# Editing a minibinder against a clan AA aspartic protease

The target is a clan AA aspartic protease from the TACK group.

Target sequence: MGVRVRVSIRYKENNITTVALVNSGYESEIPEIHLPLALARRLGLPLERLRAERYRVVGSETTTYVLGYVEVKVITEDRESEWVRARAVSVPGEPEVLLGDAIIEELGIDVVKPRSGLWRFIDEEKLRRSEEAEYWVE

Starting binder: SEEELREAERGFVEHARKYGRDEAEALRLARRAYAEKGGNPPFLIFIFAEAAATPTSESLEDRLLRLLRQN

The predicted pose of the binder on its target:
Amino acid sequence: MGVRVRVSIRYKENNITTVALVNSGYESEIPEIHLPLALARRLGLPLERLRAERYRVVGSETTTYVLGYVEVKVITEDRESEWVRARAVSVPGEPEVLLGDAIIEELGIDVVKPRSGLWRFIDEEKLRRSEEAEYWVE
Amino acid sequence: SEEELREAERGFVEHARKYGRDEAEALRLARRAYAEKGGNPPFLIFIFAEAAATPTSESLEDRLLRLLRQN
Repeated sequence: MGVRVRVSIRYKENNITTVALVNSGYESEIPEIHLPLALARRLGLPLERLRAERYRVVGSETTTYVLGYVEVKVITEDRESEWVRARAVSVPGEPEVLLGDAIIEELGIDVVKPRSGLWRFIDEEKLRRSEEAEYWVE
Repeated sequence: SEEELREAERGFVEHARKYGRDEAEALRLARRAYAEKGGNPPFLIFIFAEAAATPTSESLEDRLLRLLRQN
């Protein structure tokens, strides 16, 4: 289970709307978003020029690949956030869009009841329900 | 270059170990991927890792080549 929100992701002239997982435990020092390979391809990110950032280690290795920068906003039926610039990364085999904790804060997302799937914009009291997961494969 | 190819080979083999894939096959596939796309080892390694990370009915070679050609 988890809290998921609808986002638009923009790179240059390309814009894709999908669902992102908020409370994955994904920590980052800067606004950062994980994109599956299939979505990154659809956005037109320059995959041929990507760089390996780092992998660790302890019981299992995780390689993270830096894809570039994108803009992200949260979309709901009655409100949208502002666009936030985020570093786009990918971990092989991960089919969901994941939000790092820094971009969650910049988007104004407050997870209120994670098990029940309830969240709000930090400046509102209105509770909103989690979206259903969307997976990007191939 | 020779350096790029060796980097791709090391990366493919390392990821094959991680995902429980045959290392000799991974080495052959690194050479094939480099021959087909040329040089950015991180890109080639990323595509291999994507192909190798999830078991499917499609062979690793077929999936790797399809993903390379898509990207």

Every complex described here is a computer model, so the binding outcomes are predictions rather than measurements.

## Step 1: E50Q/A53P/T54M

With E50Q/A53P/T54M, predicted binding was weaker than for the starting design, which remained the incumbent. Binder E50 had rested against target L37 and hydrogen-bonded to the backbone of G93, while binder A53 and T54 only grazed that area. The variant could not be placed reliably. Glutamine may be a poorer hydrogen-bond acceptor here, or proline may have distorted the binder's third helix.

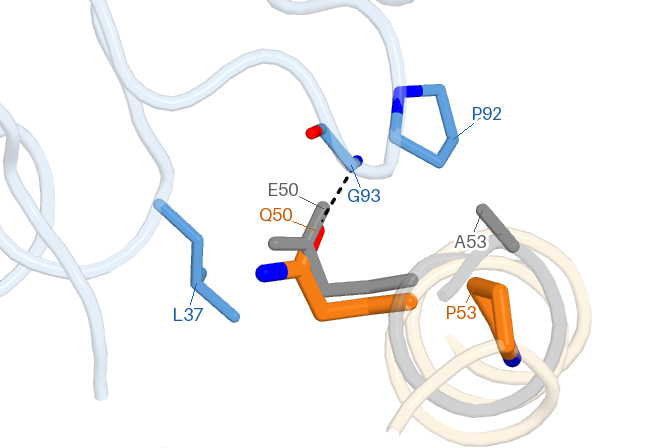
E50Q and A53P near target L37, P92 and G93, with old side chains in gray, new ones in orange and target residues in blue. Here and below, any dashes link polar atoms that lie close in one sampled model; the text follows the consensus of the predictions, so the two can differ.

## Step 2: N40D/P42L/L67N

N40D/P42L/L67N was predicted to be deleterious and was dropped. The binder's loop residue N40 had hydrogen-bonded to the backbone of target E48. Aspartate, which lacks asparagine's donor group, lost that bond. Leucine at binder position 42 only brushed target R51, where proline had packed. A new hydrogen bond from the binder's backbone at 67 to target R41 apparently did not compensate.

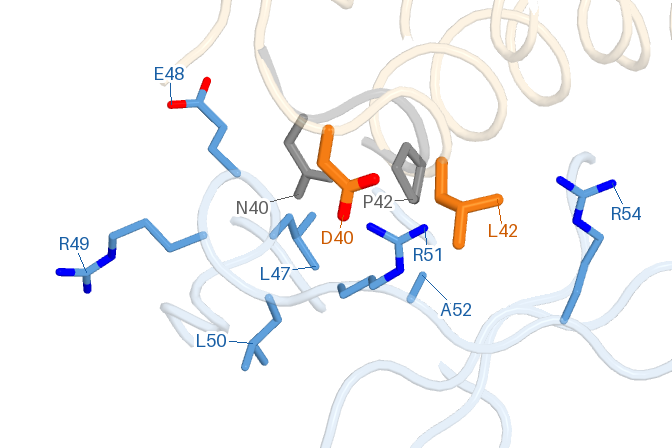
P42L and N40D beside target E48, L50, R51 and their neighbors.

## Step 3: F43L/I45S/Q70S

F43L/I45S/Q70S made the modelled interaction weaker, leaving the incumbent in place. Binder F43, in the third helix, had lain against target L47 and E48, whereas leucine met L47 and L50. Binder S70 lost glutamine's hydrogen bond to target R41, and position 45 stayed marginal. Binder P42, I47 and N71 also lost packing, suggesting that the smaller side chains loosened the overall fit.

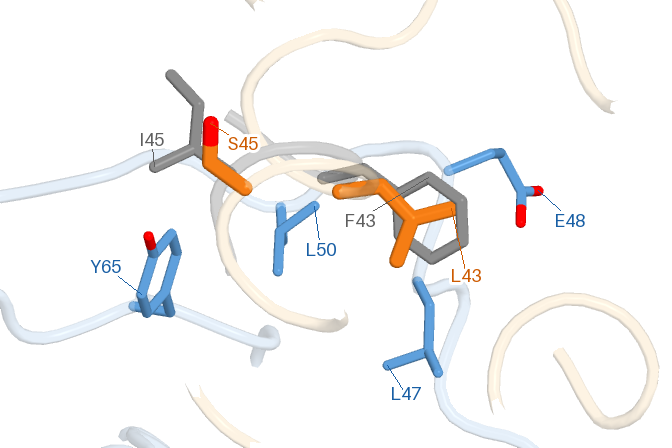
F43L and I45S with target L47, E48, L50 and Y65.

## Step 4: K18L/Q70L

K18L/Q70L was predicted to be advantageous and became the incumbent. Binder position 18, in the first helix, barely reached target E61 with either side chain, and L70 gave up glutamine's contacts with target R41. Elsewhere, binder A53 settled against target P92, and the backbone of binder L67 bonded to target R41. Similar gains had accompanied weaker predicted binding in step 2, so the contacts do not readily explain this result.

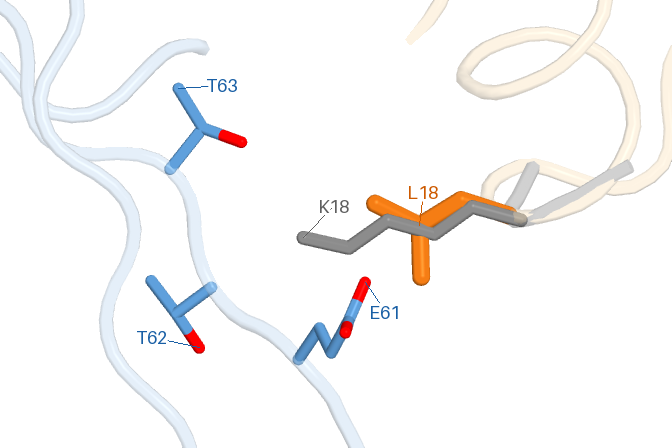
K18L near target E61, T62 and T63.

## Step 5: H15K/P42D/A53S

Adding H15K/P42D/A53S made predicted binding stronger, and all three edits were carried forward. In the incumbent, binder P42 had only skimmed the target. Aspartate packed against target R51 and A52 and hydrogen-bonded to the A52 backbone, while binder F43 gained contact with target L50.

The other edits shed contacts: binder K15 lost histidine's bond to target Y65, and binder S53 eased off target P92. A short, acidic side chain beside an arginine makes D42 the likeliest contributor, though it was not tested alone.

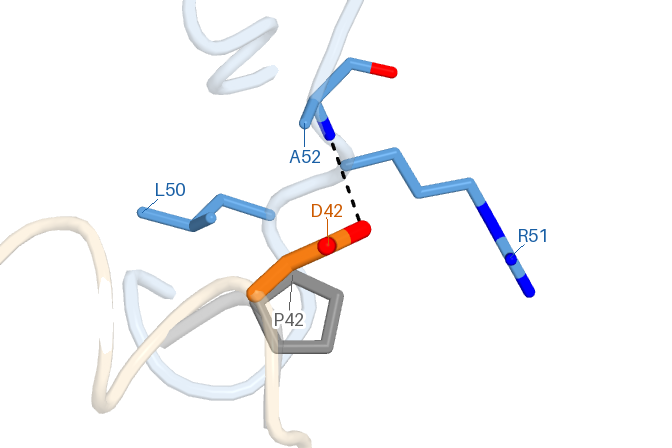
P42D beside target L50, R51 and A52.

## Step 6: K37R/A49N

For K37R/A49N, predicted binding was much weaker, and the step 5 design stayed the incumbent. Binder K37 had hardly reached target E48, but binder A49 sat directly against target P92. No dependable pose emerged. Asparagine may be too large and polar for the space where alanine's methyl group met the proline ring.

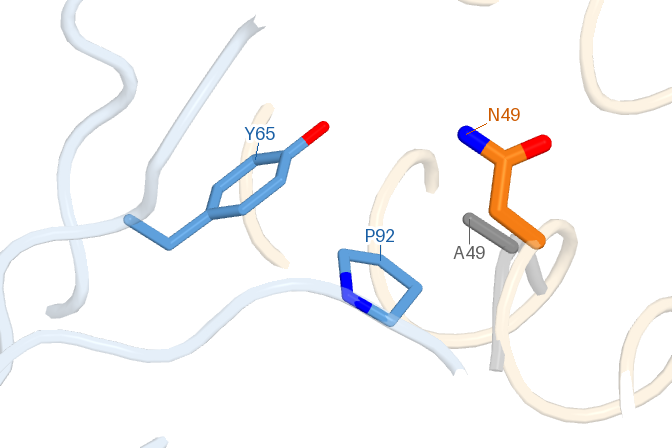
A49N with target Y65 and P92.

## Step 7: N40W/F46L/R66D

N40W/F46L/R66D was predicted to be severely damaging and was discarded. Binder N40 had bonded to the backbone of target E48 and L50, and binder R66 had formed a salt bridge with target E138. Binder F46 had filled a largely hydrophobic patch of target L37, L50, Y65, S90 and P92. With no trustworthy pose, crowding by tryptophan, a smaller anchor and charge repulsion all remained plausible causes.

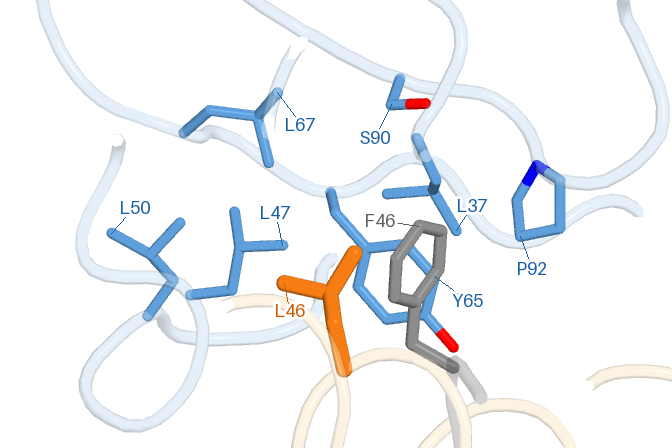
F46L among target L37, L50, Y65, S90, P92 and nearby residues.

## Step 8: D42Y/F46L/R66N

The modelled interaction became far weaker with D42Y/F46L/R66N, so the incumbent held. Binder L46 still touched target L37, L50 and Y65 but fell short of S90 and P92, suggesting that the patch needs phenylalanine's reach. Binder Y42 packed more widely than aspartate but lost the bond to the target A52 backbone. Salt bridges from binder positions 66 and 14, to target E138 and R54 respectively, also disappeared.

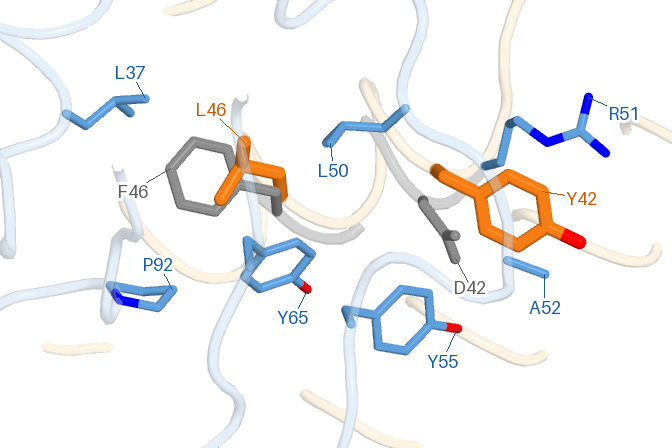
F46L and D42Y with target L37, L50, R51, A52, Y55, Y65 and P92.

## Step 9: I45E/E50R/L67I

I45E/E50R/L67I was rejected, with sharply weaker predicted binding. Binder I45 had been peripheral, while L67, in the fourth helix, had touched target R41 and E138. Arginine at binder position 50 reversed the charge and could not accept a hydrogen bond as glutamate presumably did from the target G93 backbone. The pose was too uncertain to confirm that explanation.

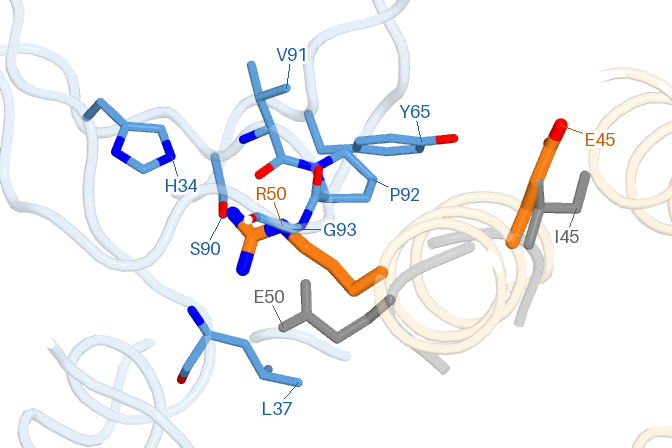
E50R and I45E, overlaid on the incumbent's pose, near target L37, Y65, P92 and G93.

## Step 10: D42E/I47E/R63M

D42E/I47E/R63M was predicted to be strongly deleterious and was set aside. Binder I47 had packed against target L37, a hydrophobic neighbor likely to suit glutamate poorly. Methionine could not keep binder R63's salt bridge to target E138, and the longer acid at binder position 42 may have overshot the target A52 backbone. The model settled on no clear arrangement.

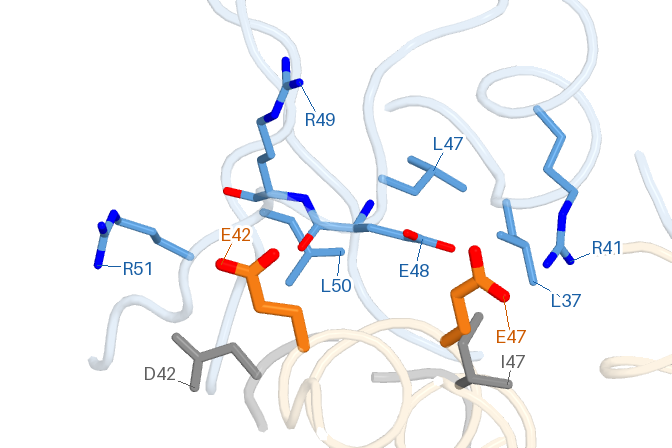
D42E and I47E, overlaid on the incumbent's pose, near target L37, R41, L50 and R51.

## Step 11: D42H/S53A

D42H/S53A greatly weakened the modelled interaction and was not kept. Binder A53 recovered its packing against target P92, but H42 lost aspartate's packing on target R51 and A52 and the backbone hydrogen bond. Binder R66 also lost its salt bridge. Since alanine at 53 had served in earlier incumbents, losing D42 is the more likely cause.

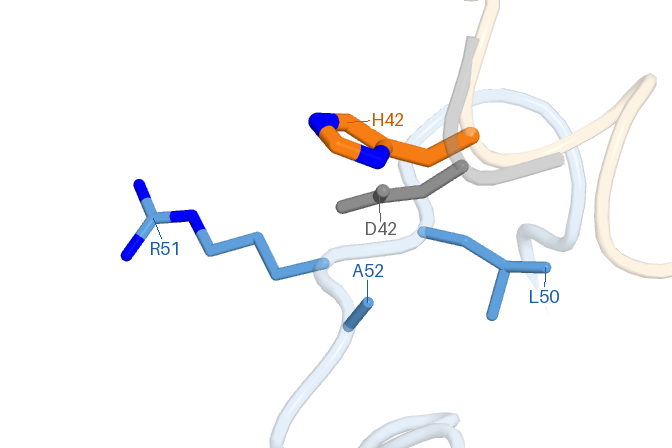
D42H beside target L50, R51 and A52.

## Step 12: F46D/A49W/E50L

Predicted binding fell steeply with F46D/A49W/E50L, and the incumbent stood. All three binder positions lie on the face of the third helix that had covered target L37 and P92. No credible pose was found. The edits probably put a charge into the hydrophobic patch, crowded target P92 and removed the bond to target G93.

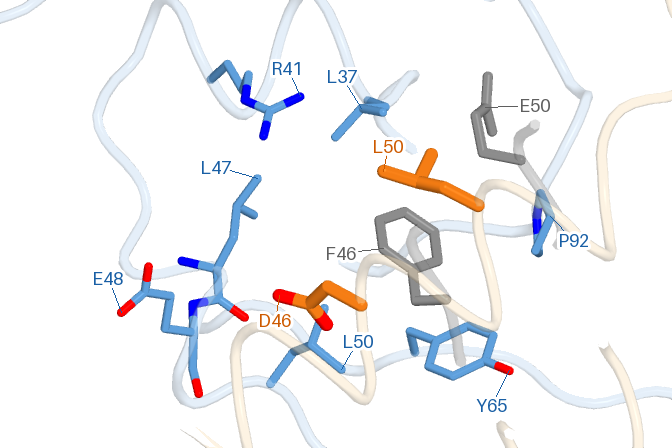
F46D and E50L, overlaid on the incumbent's pose, near target L37, L50, Y65 and P92.

## Step 13: N40T/R63E

N40T/R63E was predicted to be highly damaging and went no further. Binder T40 kept hydrogen bonds to target E48, now backbone to backbone, and L50, and added packing against R49. Binder E63, however, lost arginine's salt bridge to target E138, and binder E14 lost its own to target R54. The charge reversal looks the likelier culprit, although threonine may have shifted the fit.

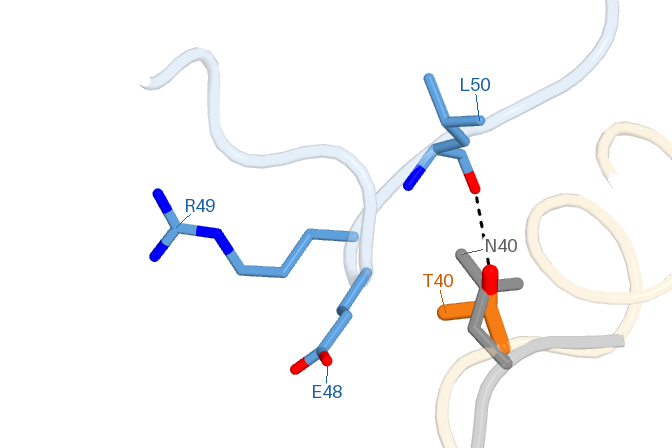
N40T alongside target E48, R49 and L50.

## Step 14: K15V/L68A

K15V/L68A gave weaker predicted binding, so the incumbent was retained. Binder K15 had brushed target T63 and Y65, and binder L68 had grazed target R41. Neither replacement kept a steady contact. Such faint contacts explain little, though valine's poor helix propensity could have mattered.

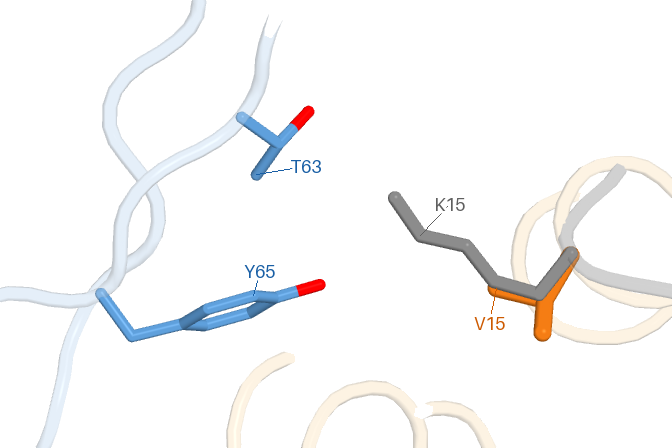
K15V near target T63 and Y65.

## Step 15: F43Q/A49G/E50Q

With F43Q/A49G/E50Q, the modelled interaction was much weaker, and the edits were discarded. Binder F43 had covered target L47, E48 and L50, which a polar glutamine would probably do poorly. Glycine removed the methyl group facing target P92 and may have loosened the helix. As in step 1, a variant carrying E50Q had no reliable pose.

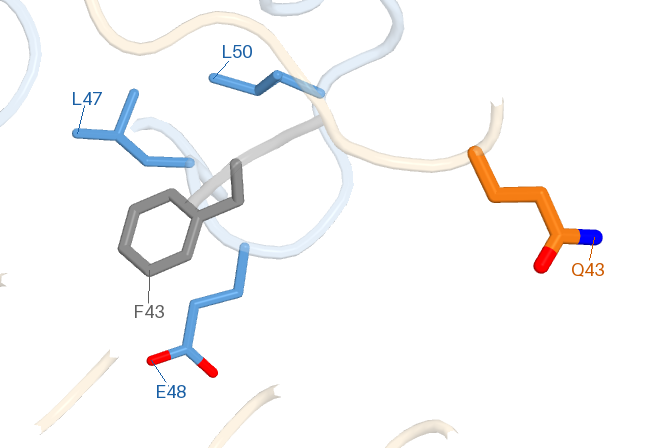
F43Q, overlaid on the incumbent's pose, with target L47, E48 and L50.

## Step 16: E14D/K37V/N40K

E14D/K37V/N40K was predicted to be very deleterious, and the incumbent was unchanged. Shortening binder E14 may have broken its salt bridge to target R54, while lysine at binder position 40 seems ill-shaped for asparagine's bonds to the target E48 and L50 backbone. Binder K37 had made little contact. An unresolved pose left these explanations tentative.

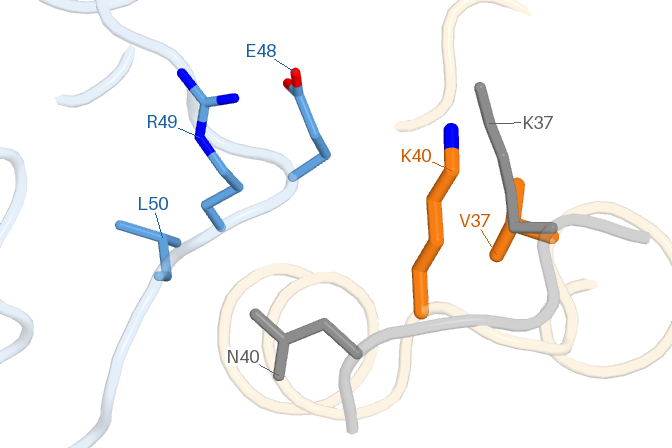
N40K and K37V near target E48, R49 and L50.

## The resulting design

The best design was the one from step 5, carrying H15K/K18L/P42D/A53S/Q70L. Its interface was modelled with confidence, and its predicted binding was far stronger than the starting binder's.

Final binder: SEEELREAERGFVEKARLYGRDEAEALRLARRAYAEKGGNPDFLIFIFAEAASTPTSESLEDRLLRLLRLN

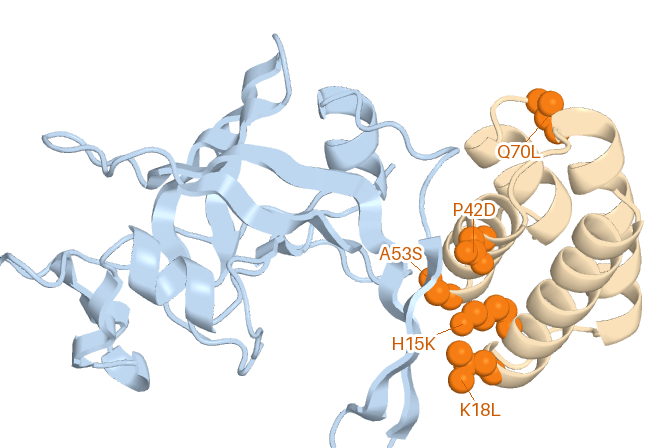
The final complex, with the target in pale blue, the binder in pale orange and side chains that differ from the start as orange spheres.

## What this target wants

Because edits came in groups, preferences at single positions are inferences. The predictions favor a hydrophobic face on the binder's third helix: phenylalanine at 46 spanning target L37, L50, Y65, S90 and P92, phenylalanine at 43 over target L47 and L50, isoleucine at 47 against target L37, and a small alanine at 49 against target P92.

Around that face, they favor polar side chains that bond to the target's backbone: binder N40 to target E48 and L50, binder D42 to target A52, and binder E50 to target G93. Farther out, they favor complementary charges, with binder E14 facing target R54, and binder R63 and R66 facing target E138.

The models argue against smaller or polar replacements for the phenylalanines, charge at 47, and bulk or glycine at 49. They also disfavor larger side chains at 40 and 42, replacing E50, and removing or reversing the positive charges that face target E138.